# Substitutions in a minibinder against an IrrE N-terminal-like domain

The surface that the binder covers is made of beta strands, an adjacent stretch of helix and the loops around them. It belongs to an IrrE N-terminal-like domain-containing protein from Actinomycetes, and it presents a mixture of nonpolar, polar and charged side chains. The binder is a miniprotein of 66 residues.

Target sequence: MYGVSQFEDGPSVRDYDPWEHAAMLGLPIVFRHDLPDAAMVACYSEEHGAVFVRPDLHGAVERCAIAHEIVHFEHGDVGSSPAQEERADRIAARRLIRPRRLDELAGVTEDPAVVALELHVTEKVMRTHLRMLRHATVERRG

Starting binder sequence: NEKGKKGYFVYRSKESGIRVSVYVDSEKEMAEVIKIFAKYRDDIEKILEELEKKGYHDYEVEVVKR

The two are predicted to dock like this:
């Protein structure tokens, strides 16, 4: 079912599942070892209409990578630009991290690596989310 | 899979809970399989028929929980 926008944060809201989202979009996920760049863990191929993912990734890395590439598919991104990457980072982080879960963990630990592990996200996604929160706070104080 | 294949395609049916994994040896085969799934994506029977017709026999079909 497309058009469901209920990523509201509440006690009964379940975590974002990139595999479920890709299925809803009809977006193929293809595992392959030989991505264009050795440092790359995933990419969206506009040419093939598919997301390519390196196999044998840690679960959090795979989850975050697929979430990021879904954004490229949704926006019809062709090629790579810093603006497109930053947008993909922002949107994926917003989907992957429930603010309520982050607030709960803030009372338990201050270690960002532990928080990322508990949220099943990469540290990069965690940093992106925190950066977004700081920007929103600064603008409101204005 | 682990057989030294170039890669594998995973399709997960939205309605039926069926997952199809197709193992391929080349970029050309991978692109062809992607096109088959893109063309018939909600018709698993036709997808499997087309895979067999084109010689893609190295695949797995699973029923996955929703």
């Amino acid at each position: 079912m497309y058009g469901v926008s209920q990523f509201e944060d509440g006690p009964s809201v379940r975590d974002y599942d990139p595999w479920e989202h890709a299925a809803m979009l009809g977006l193929p996920i293809v595992f392959r070892h030989d991505l264009p760049d050795a440092a790359m863990v995933a990419c969206y191929s506009e040419e093939h209409g598919a997301v390519f993912v390196r196999p044998d990734l840690h679960g959090a890395v795979e989850r975050c990578a697929i979430a990021h590439e879904i954004v490229h598919f949704e926006h019809g991104d062709v090629g790579s630009s810093p603006a497109q990457e930053e947008r993909a980072d922002r949107i994926a982080a917003r989907r992957l991290i429930r603010p309520r879960r982050l607030d709960e963990l803030a009372g338990v630990t201050e270690d960002p690596a532990v928080v990322a592990l508990e949220l099943h996200v990469t540290e990069k996604v965690m940093r992106t989310h925190l950066r977004m929160l700081r920007h929103a706070t600064v603008e409101r104080r204005g | 899979n682990e057989k030294g294949k170039k890669g594998y395609f995973v399709y997960r049916s939205k309605e039926s809970g069926i997952r199809v994994s197709v193992y391929v040896d080349s970029e050309k085969e991978m692109a062809e399989v992607i096109k088959i799934f893109a063309k018939y994506r909600d018709d698993i029977e036709k997808i499997l028929e087309e895979l067999e017709k084109k010689g893609y026999h190295d695949y797995e079909v699973e029923v996955v929980k929703r």

All structures and binding effects described here are computed, and however reasonable they seem, none has been measured. Each variant carries one substitution in the best design so far and is compared with that design.

## Valine 10 to asparagine

Changing valine 10 to asparagine, in the binder's first strand, weakens predicted binding. Neither the starting design nor the variant can be placed reliably on the target, so contacts cannot explain the result. Asparagine generally favors strands less than valine does, which may contribute.

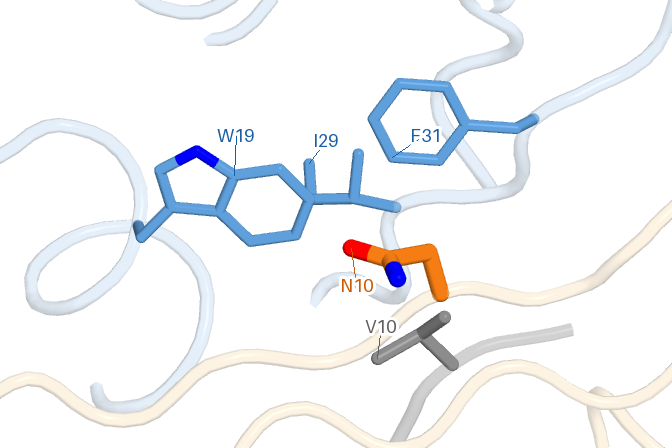
Valine 10 to asparagine, with the old side chain in gray, the new one in orange, and target residues Trp19, Ile29 and Phe31 in blue. Here and below, any dashes link polar atoms that lie close in one sampled model; the text goes by what most predictions agree on, which may be fewer bonds.

## Isoleucine 34 to glutamine

Computed binding goes down with isoleucine 34 to glutamine, in the binder's first helix. The binding geometry is again uncertain before and after, so the loss of a hydrophobic side chain is only a possible cause. The starting design is retained.

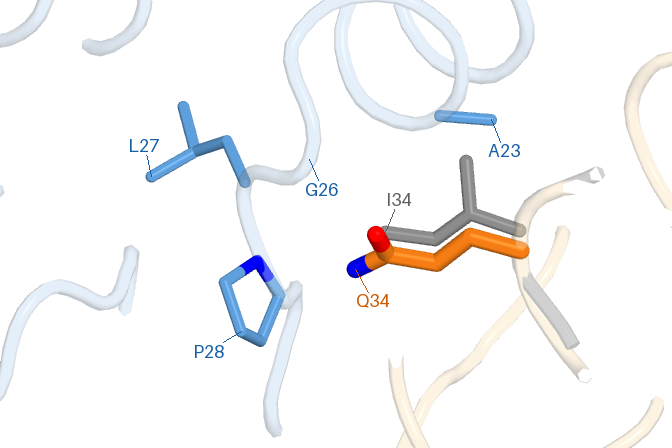
Isoleucine 34 to glutamine, with the old binder superimposed on the new pose, near target Ala23, Gly26, Leu27 and Pro28.

## Alanine 38 to lysine

Alanine 38 to lysine, one turn farther along the helix, is predicted to be advantageous. The binder, previously without a dependable placement, now has a defined one, in which Lys38 lies against target Pro28 and hydrogen bonds to the backbone of target His48. Lysine probably suits the site because its hydrocarbon stem can cover a proline ring while its amino group reaches a carbonyl oxygen. This variant becomes the best design so far.

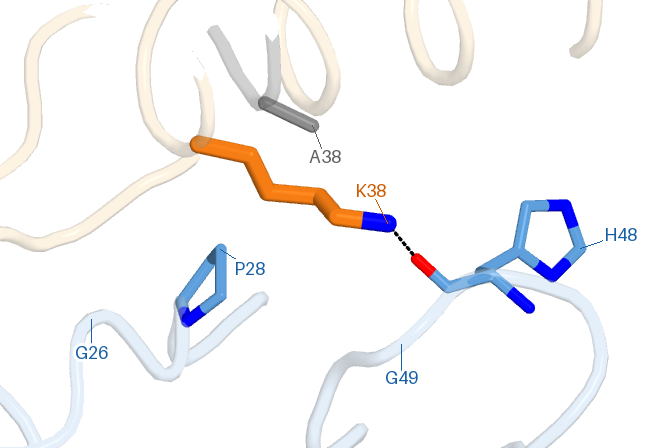
Alanine 38 to lysine, beside target Gly26, Pro28, His48 and Gly49.

## Glutamate 27 to arginine

Predicted affinity falls sharply with glutamate 27 to arginine, also in the first helix. The glutamate forms a salt bridge with target Arg32, although it sits near the similarly charged target Asp34. The variant has no reliable placement. Reversing the charge presumably turns attraction to target Arg32 into repulsion, outweighing any relief near the aspartate.

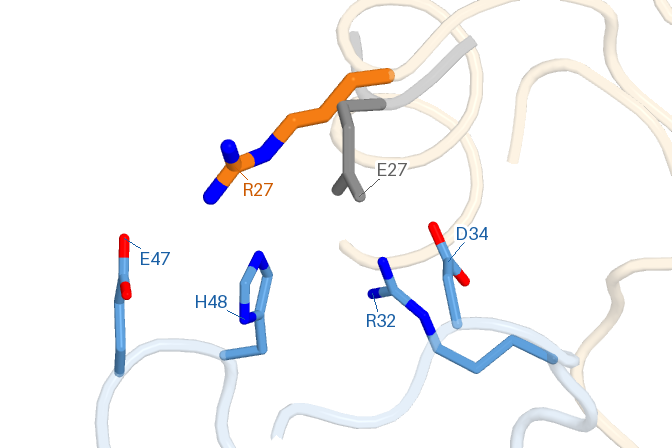
Glutamate 27 to arginine, superimposed on the earlier design's pose, with target Arg32, Asp34, Glu47 and His48.

## Glycine 7 to alanine

Glycine 7 to alanine, in the first strand, is predicted to be tolerated, with little change in binding. Glycine only grazes target Val30, Phe31 and Arg32, and alanine makes similarly slight contact with the latter two. Elsewhere, a salt bridge between binder Arg12 and target Asp17 disappears. A methyl group seems to add too little surface to matter, and the substitution is not kept.

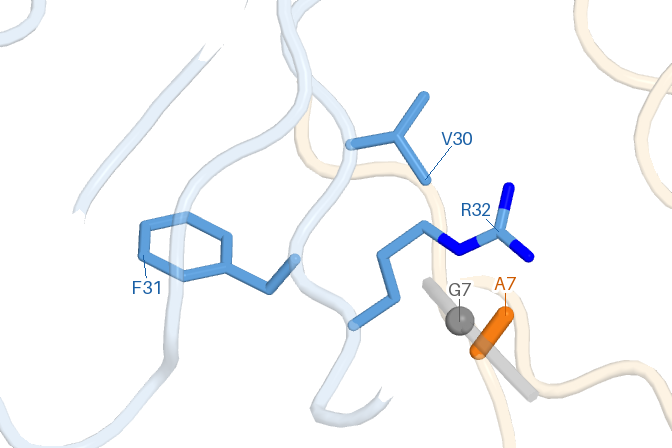
Glycine 7 to alanine, near target Val30, Phe31 and Arg32.

## Tyrosine 8 to tryptophan

With tyrosine 8 to tryptophan, predicted binding is much weaker. The tyrosine rests against target Phe31, and their backbones share a hydrogen bond of the kind that pairs neighboring strands. The variant cannot be positioned with confidence, leaving the cause unclear. The interface of this particular design may be easily unsettled.

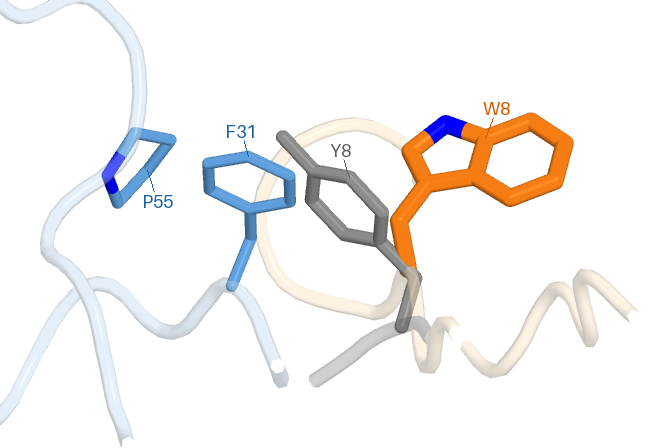
Tyrosine 8 to tryptophan, with target Phe31 and Pro55.

## Methionine 30 to serine

Methionine 30 to serine is predicted to be highly damaging. From the binder's first helix, the methionine reaches target Val30, Arg32, His48 and Phe52, whereas the serine variant gives no trustworthy complex. A short, polar side chain probably cannot fill the space that the long, flexible methionine occupies.

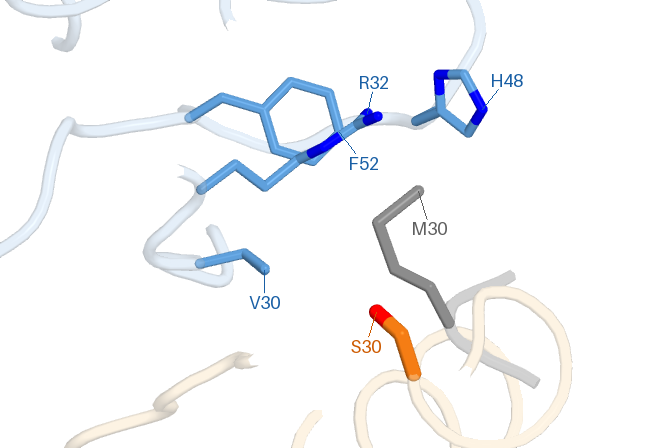
Methionine 30 to serine, among target Val30, Arg32, His48 and Phe52.

## Valine 10 to tyrosine

Changing valine 10 to tyrosine lowers predicted affinity. In the best design so far, the valine nestles against target Trp19 and Phe31, and its backbone hydrogen bonds to that of target Ile29. With tyrosine the placement becomes uncertain, perhaps because a large ring crowds the two aromatic residues and disturbs strand pairing.

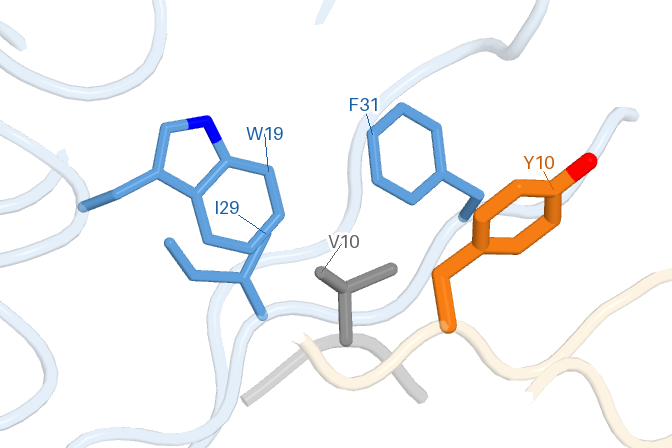
Valine 10 to tyrosine, beside target Trp19, Ile29 and Phe31.

## Isoleucine 34 to tyrosine

Computed binding drops steeply with isoleucine 34 to tyrosine. The isoleucine contacts target Val30 and His48, while the variant's contacts cannot be assigned reliably. The space between the binder's helix and the target may suit a compact aliphatic group better than a long, rigid aromatic one.

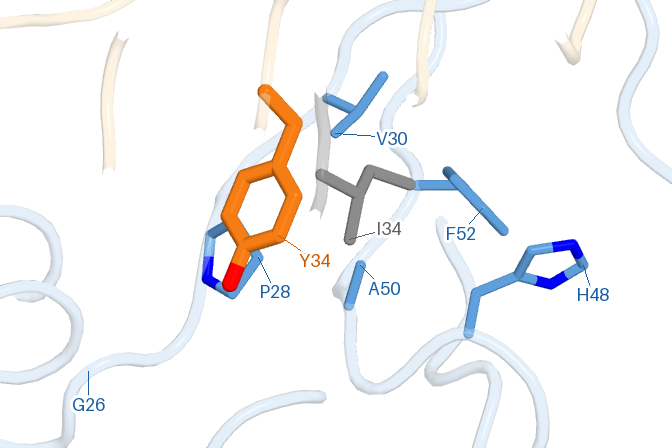
Isoleucine 34 to tyrosine, with target residues including Pro28, Val30, His48 and Phe52.

## Methionine 30 to alanine

Methionine 30 to alanine makes predicted binding far weaker. It removes most of the side chain that meets target Val30, Arg32, His48 and Phe52, and the binder loses its defined position. Since nonpolar alanine fares poorly just as serine does, the likely requirement is methionine's reach and bulk.

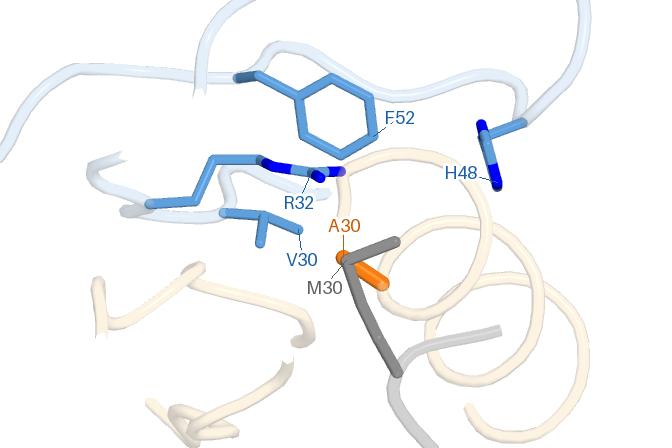
Methionine 30 to alanine, overlaid on the earlier design's pose, with target Val30, Arg32, His48 and Phe52.

## Tyrosine 8 to leucine

Predicted affinity falls with tyrosine 8 to leucine. The tyrosine engages target Phe31 through both packing and a backbone hydrogen bond, but the variant is too uncertainly placed to show whether either survives. Leucine is also hydrophobic, so the result hints that a flat ring is a better partner for the phenylalanine.

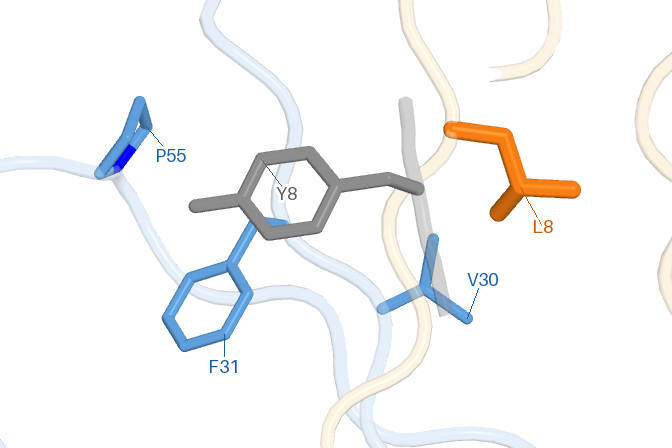
Tyrosine 8 to leucine, near target Val30, Phe31 and Pro55.

## Valine 10 to methionine

A large loss of computed binding follows valine 10 to methionine. Valine's fit against target Trp19 and Phe31, with its backbone bond to target Ile29, gives way to an unreliable arrangement. Asparagine, tyrosine and methionine all lack valine's branch at the beta carbon, suggesting that this position favors a small, nonpolar residue that readily forms a strand.

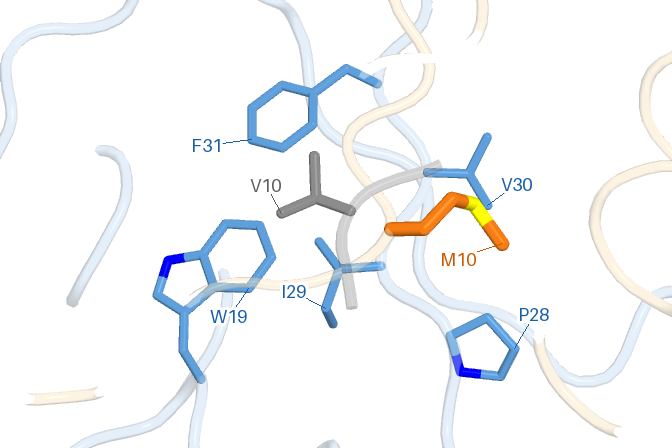
Valine 10 to methionine, with target residues including Trp19, Ile29 and Phe31.

## Isoleucine 34 to glutamate

Isoleucine 34 to glutamate is predicted to be severely damaging. Isoleucine sits against target Val30 and His48, and with glutamate no dependable binding geometry emerges. Burying a carboxylate beside a valine would carry a cost in lost hydration. Together with the glutamine and tyrosine variants, this points to a preference for a moderately sized aliphatic side chain.

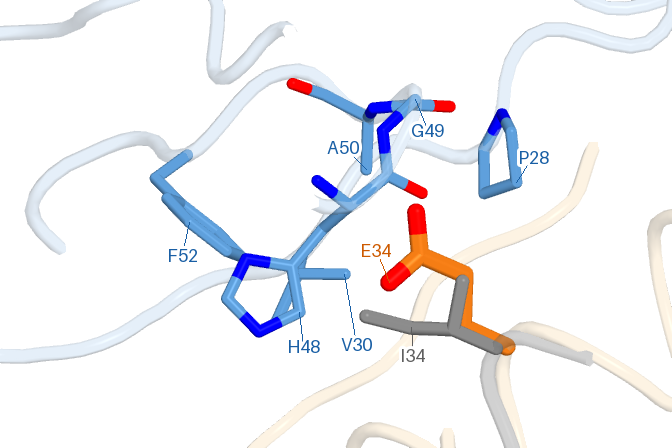
Isoleucine 34 to glutamate, overlaid on the earlier design's pose, with target residues including Val30, His48, Ala50 and Phe52.

## Glycine 7 to phenylalanine

Predicted binding is stronger with glycine 7 to phenylalanine. Where glycine only brushes the target strand, the new ring lies against target Arg32, although binder Lys14 loses its contact with target Met24. Arginine offers a flat guanidinium group and a hydrocarbon stem, both good partners for an aromatic ring, and phenylalanine plausibly spans a gap that alanine cannot. Phe7 joins Lys38 in the best design so far.

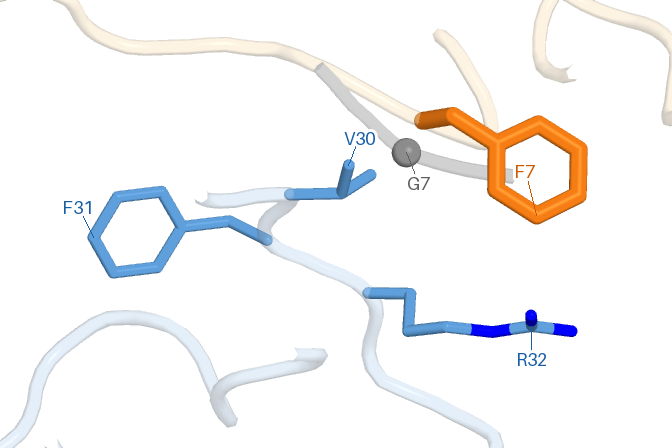
Glycine 7 to phenylalanine, beside target Val30, Phe31 and Arg32.

## Phenylalanine 9 to valine

With phenylalanine 9 to valine, in the first strand, predicted affinity rises greatly. Both side chains contact target Val30, and the differences appear elsewhere. Binder Phe7 now also reaches target Val30, and binder Tyr11 settles against target Gly26 and Pro28. Meanwhile, binder Ile34 loses contact with target His48 and Ala50, and binder Arg41 gives up a hydrogen bond to the backbone of target Met24.

One interpretation is that the smaller, strand-favoring valine lets the whole strand seat more closely, so that a substitution can act mainly through its neighbors. Val9 is carried forward with Phe7 and Lys38.

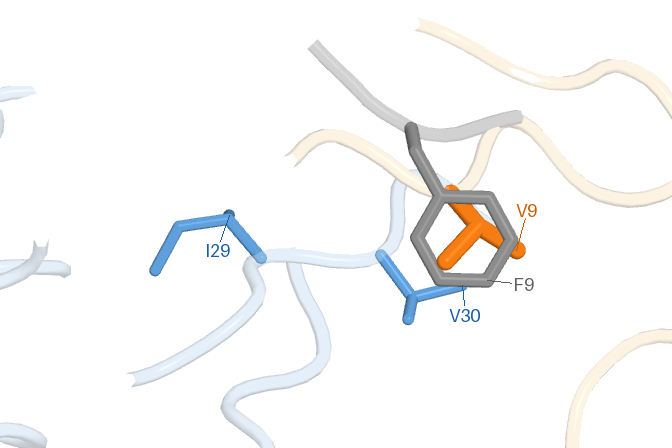
Phenylalanine 9 to valine, with target Ile29 and Val30.

## Tyrosine 8 to tryptophan, between Phe7 and Val9

In this new setting, tyrosine 8 to tryptophan leaves computed binding about the same. Tryptophan preserves both the packing against target Phe31 and the backbone hydrogen bond to it. The contrast with its earlier large penalty suggests that a better seated strand can accommodate either ring: the effect of a substitution depends on the design that receives it. Tyrosine is retained.

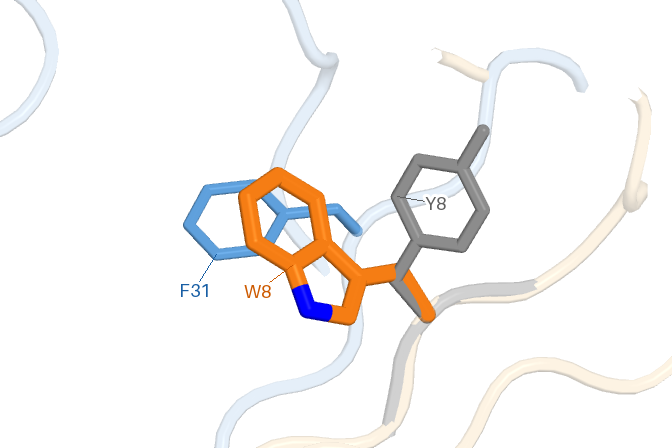
Tyrosine 8 to tryptophan, beside target Phe31.

## Arginine 41 to tyrosine

Arginine 41 to tyrosine, in a binder loop, weakens predicted binding. Arginine only skims target Leu25 and Gly26, whereas tyrosine contacts target Ala23 and Gly26 and hydrogen bonds to the backbone of that alanine. Binder Arg12 also gains a salt bridge with target Glu20, and binder Lys14 meets target Ala23. However, binder Tyr11 comes away from target Gly26 and Pro28. That loss may outweigh the gains, though the contacts alone do not settle the matter. Arginine stays.

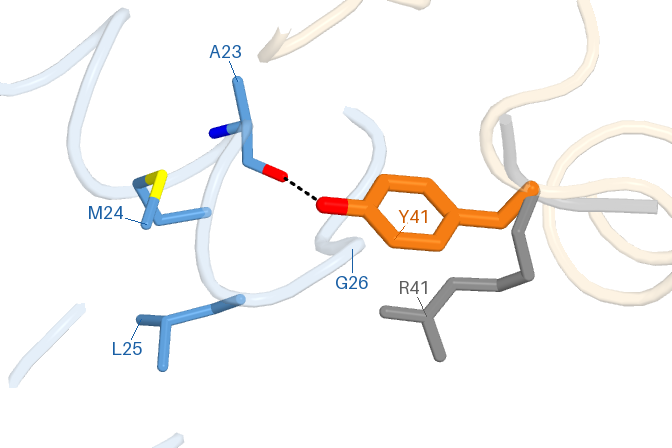
Arginine 41 to tyrosine, near target Ala23, Met24, Leu25 and Gly26.

## Lysine 38 to tyrosine

Computed binding goes down with lysine 38 to tyrosine. In the best design so far, the lysine rests on target Pro28, and its hydrogen bond now goes to the backbone of target Gly49. Tyrosine keeps both interactions and adds packing against that glycine, but binder Tyr11 loses target Pro28 and binder Ile34 loses target Val30. The rigid ring may displace neighbors that flexible lysine leaves undisturbed, and the substitution is not kept.

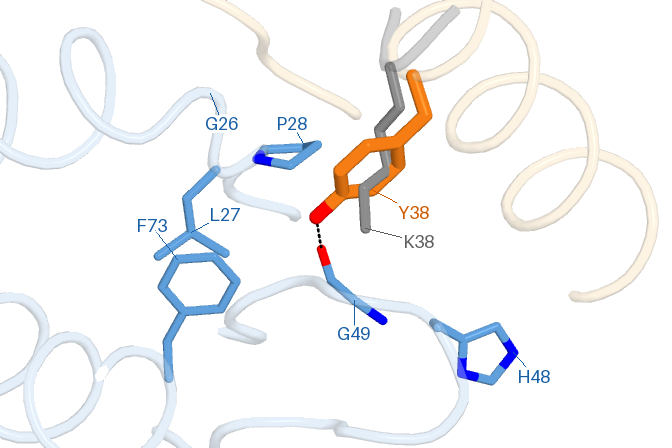
Lysine 38 to tyrosine, with target residues including Pro28, His48, Gly49 and Phe73.

## The design with Phe7, Val9 and Lys38

The best design overall combines alanine 38 to lysine, glycine 7 to phenylalanine and phenylalanine 9 to valine. Its predicted binding is far stronger than that of the starting design, and its interface is modelled with confidence.

Final binder sequence: NEKGKKFYVVYRSKESGIRVSVYVDSEKEMAEVIKIFKKYRDDIEKILEELEKKGYHDYEVEVVKR

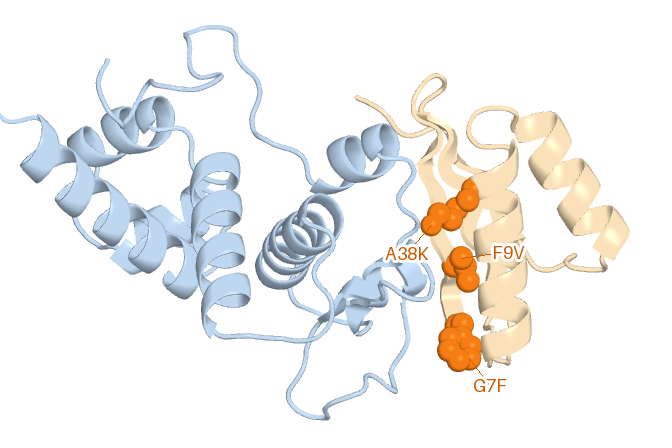
The whole final complex, with the target in pale blue, the binder in pale orange, and the side chains that differ from the start as orange spheres.

## What this target wants from a binder

The predictions favor a binder strand that pairs with target Phe31 and Ile29 through the backbone of binder positions 8 and 10. Along it, they favor phenylalanine at 7 against target Val30 and Arg32, an aromatic ring at 8 against target Phe31, and compact valines at 9 and 10, the first against target Val30 and the second against target Trp19 and Phe31. Tyrosine is the safer ring at 8, since tryptophan is tolerated only in the design with Phe7 and Val9. Binder Tyr11 covers target Gly26 and Pro28, and binder Arg12 and Lys14 reach the target helix, though no variant tests these three directly.

On the binder's helix, the predictions favor glutamate at 27 opposite target Arg32, a long nonpolar methionine at 30 against target Val30, His48 and Phe52, and isoleucine at 34 against target Val30. At 38 they favor a flexible lysine that covers target Pro28 and reaches the target backbone.

They disfavor a positive charge at binder position 27, short side chains at 30, polar or aromatic ones at 34, leucine at 8, a bulky ring at 9, and larger or polar replacements at 10. They also disfavor tyrosine at 38 or 41, where added local contacts come with lost packing elsewhere in the interface.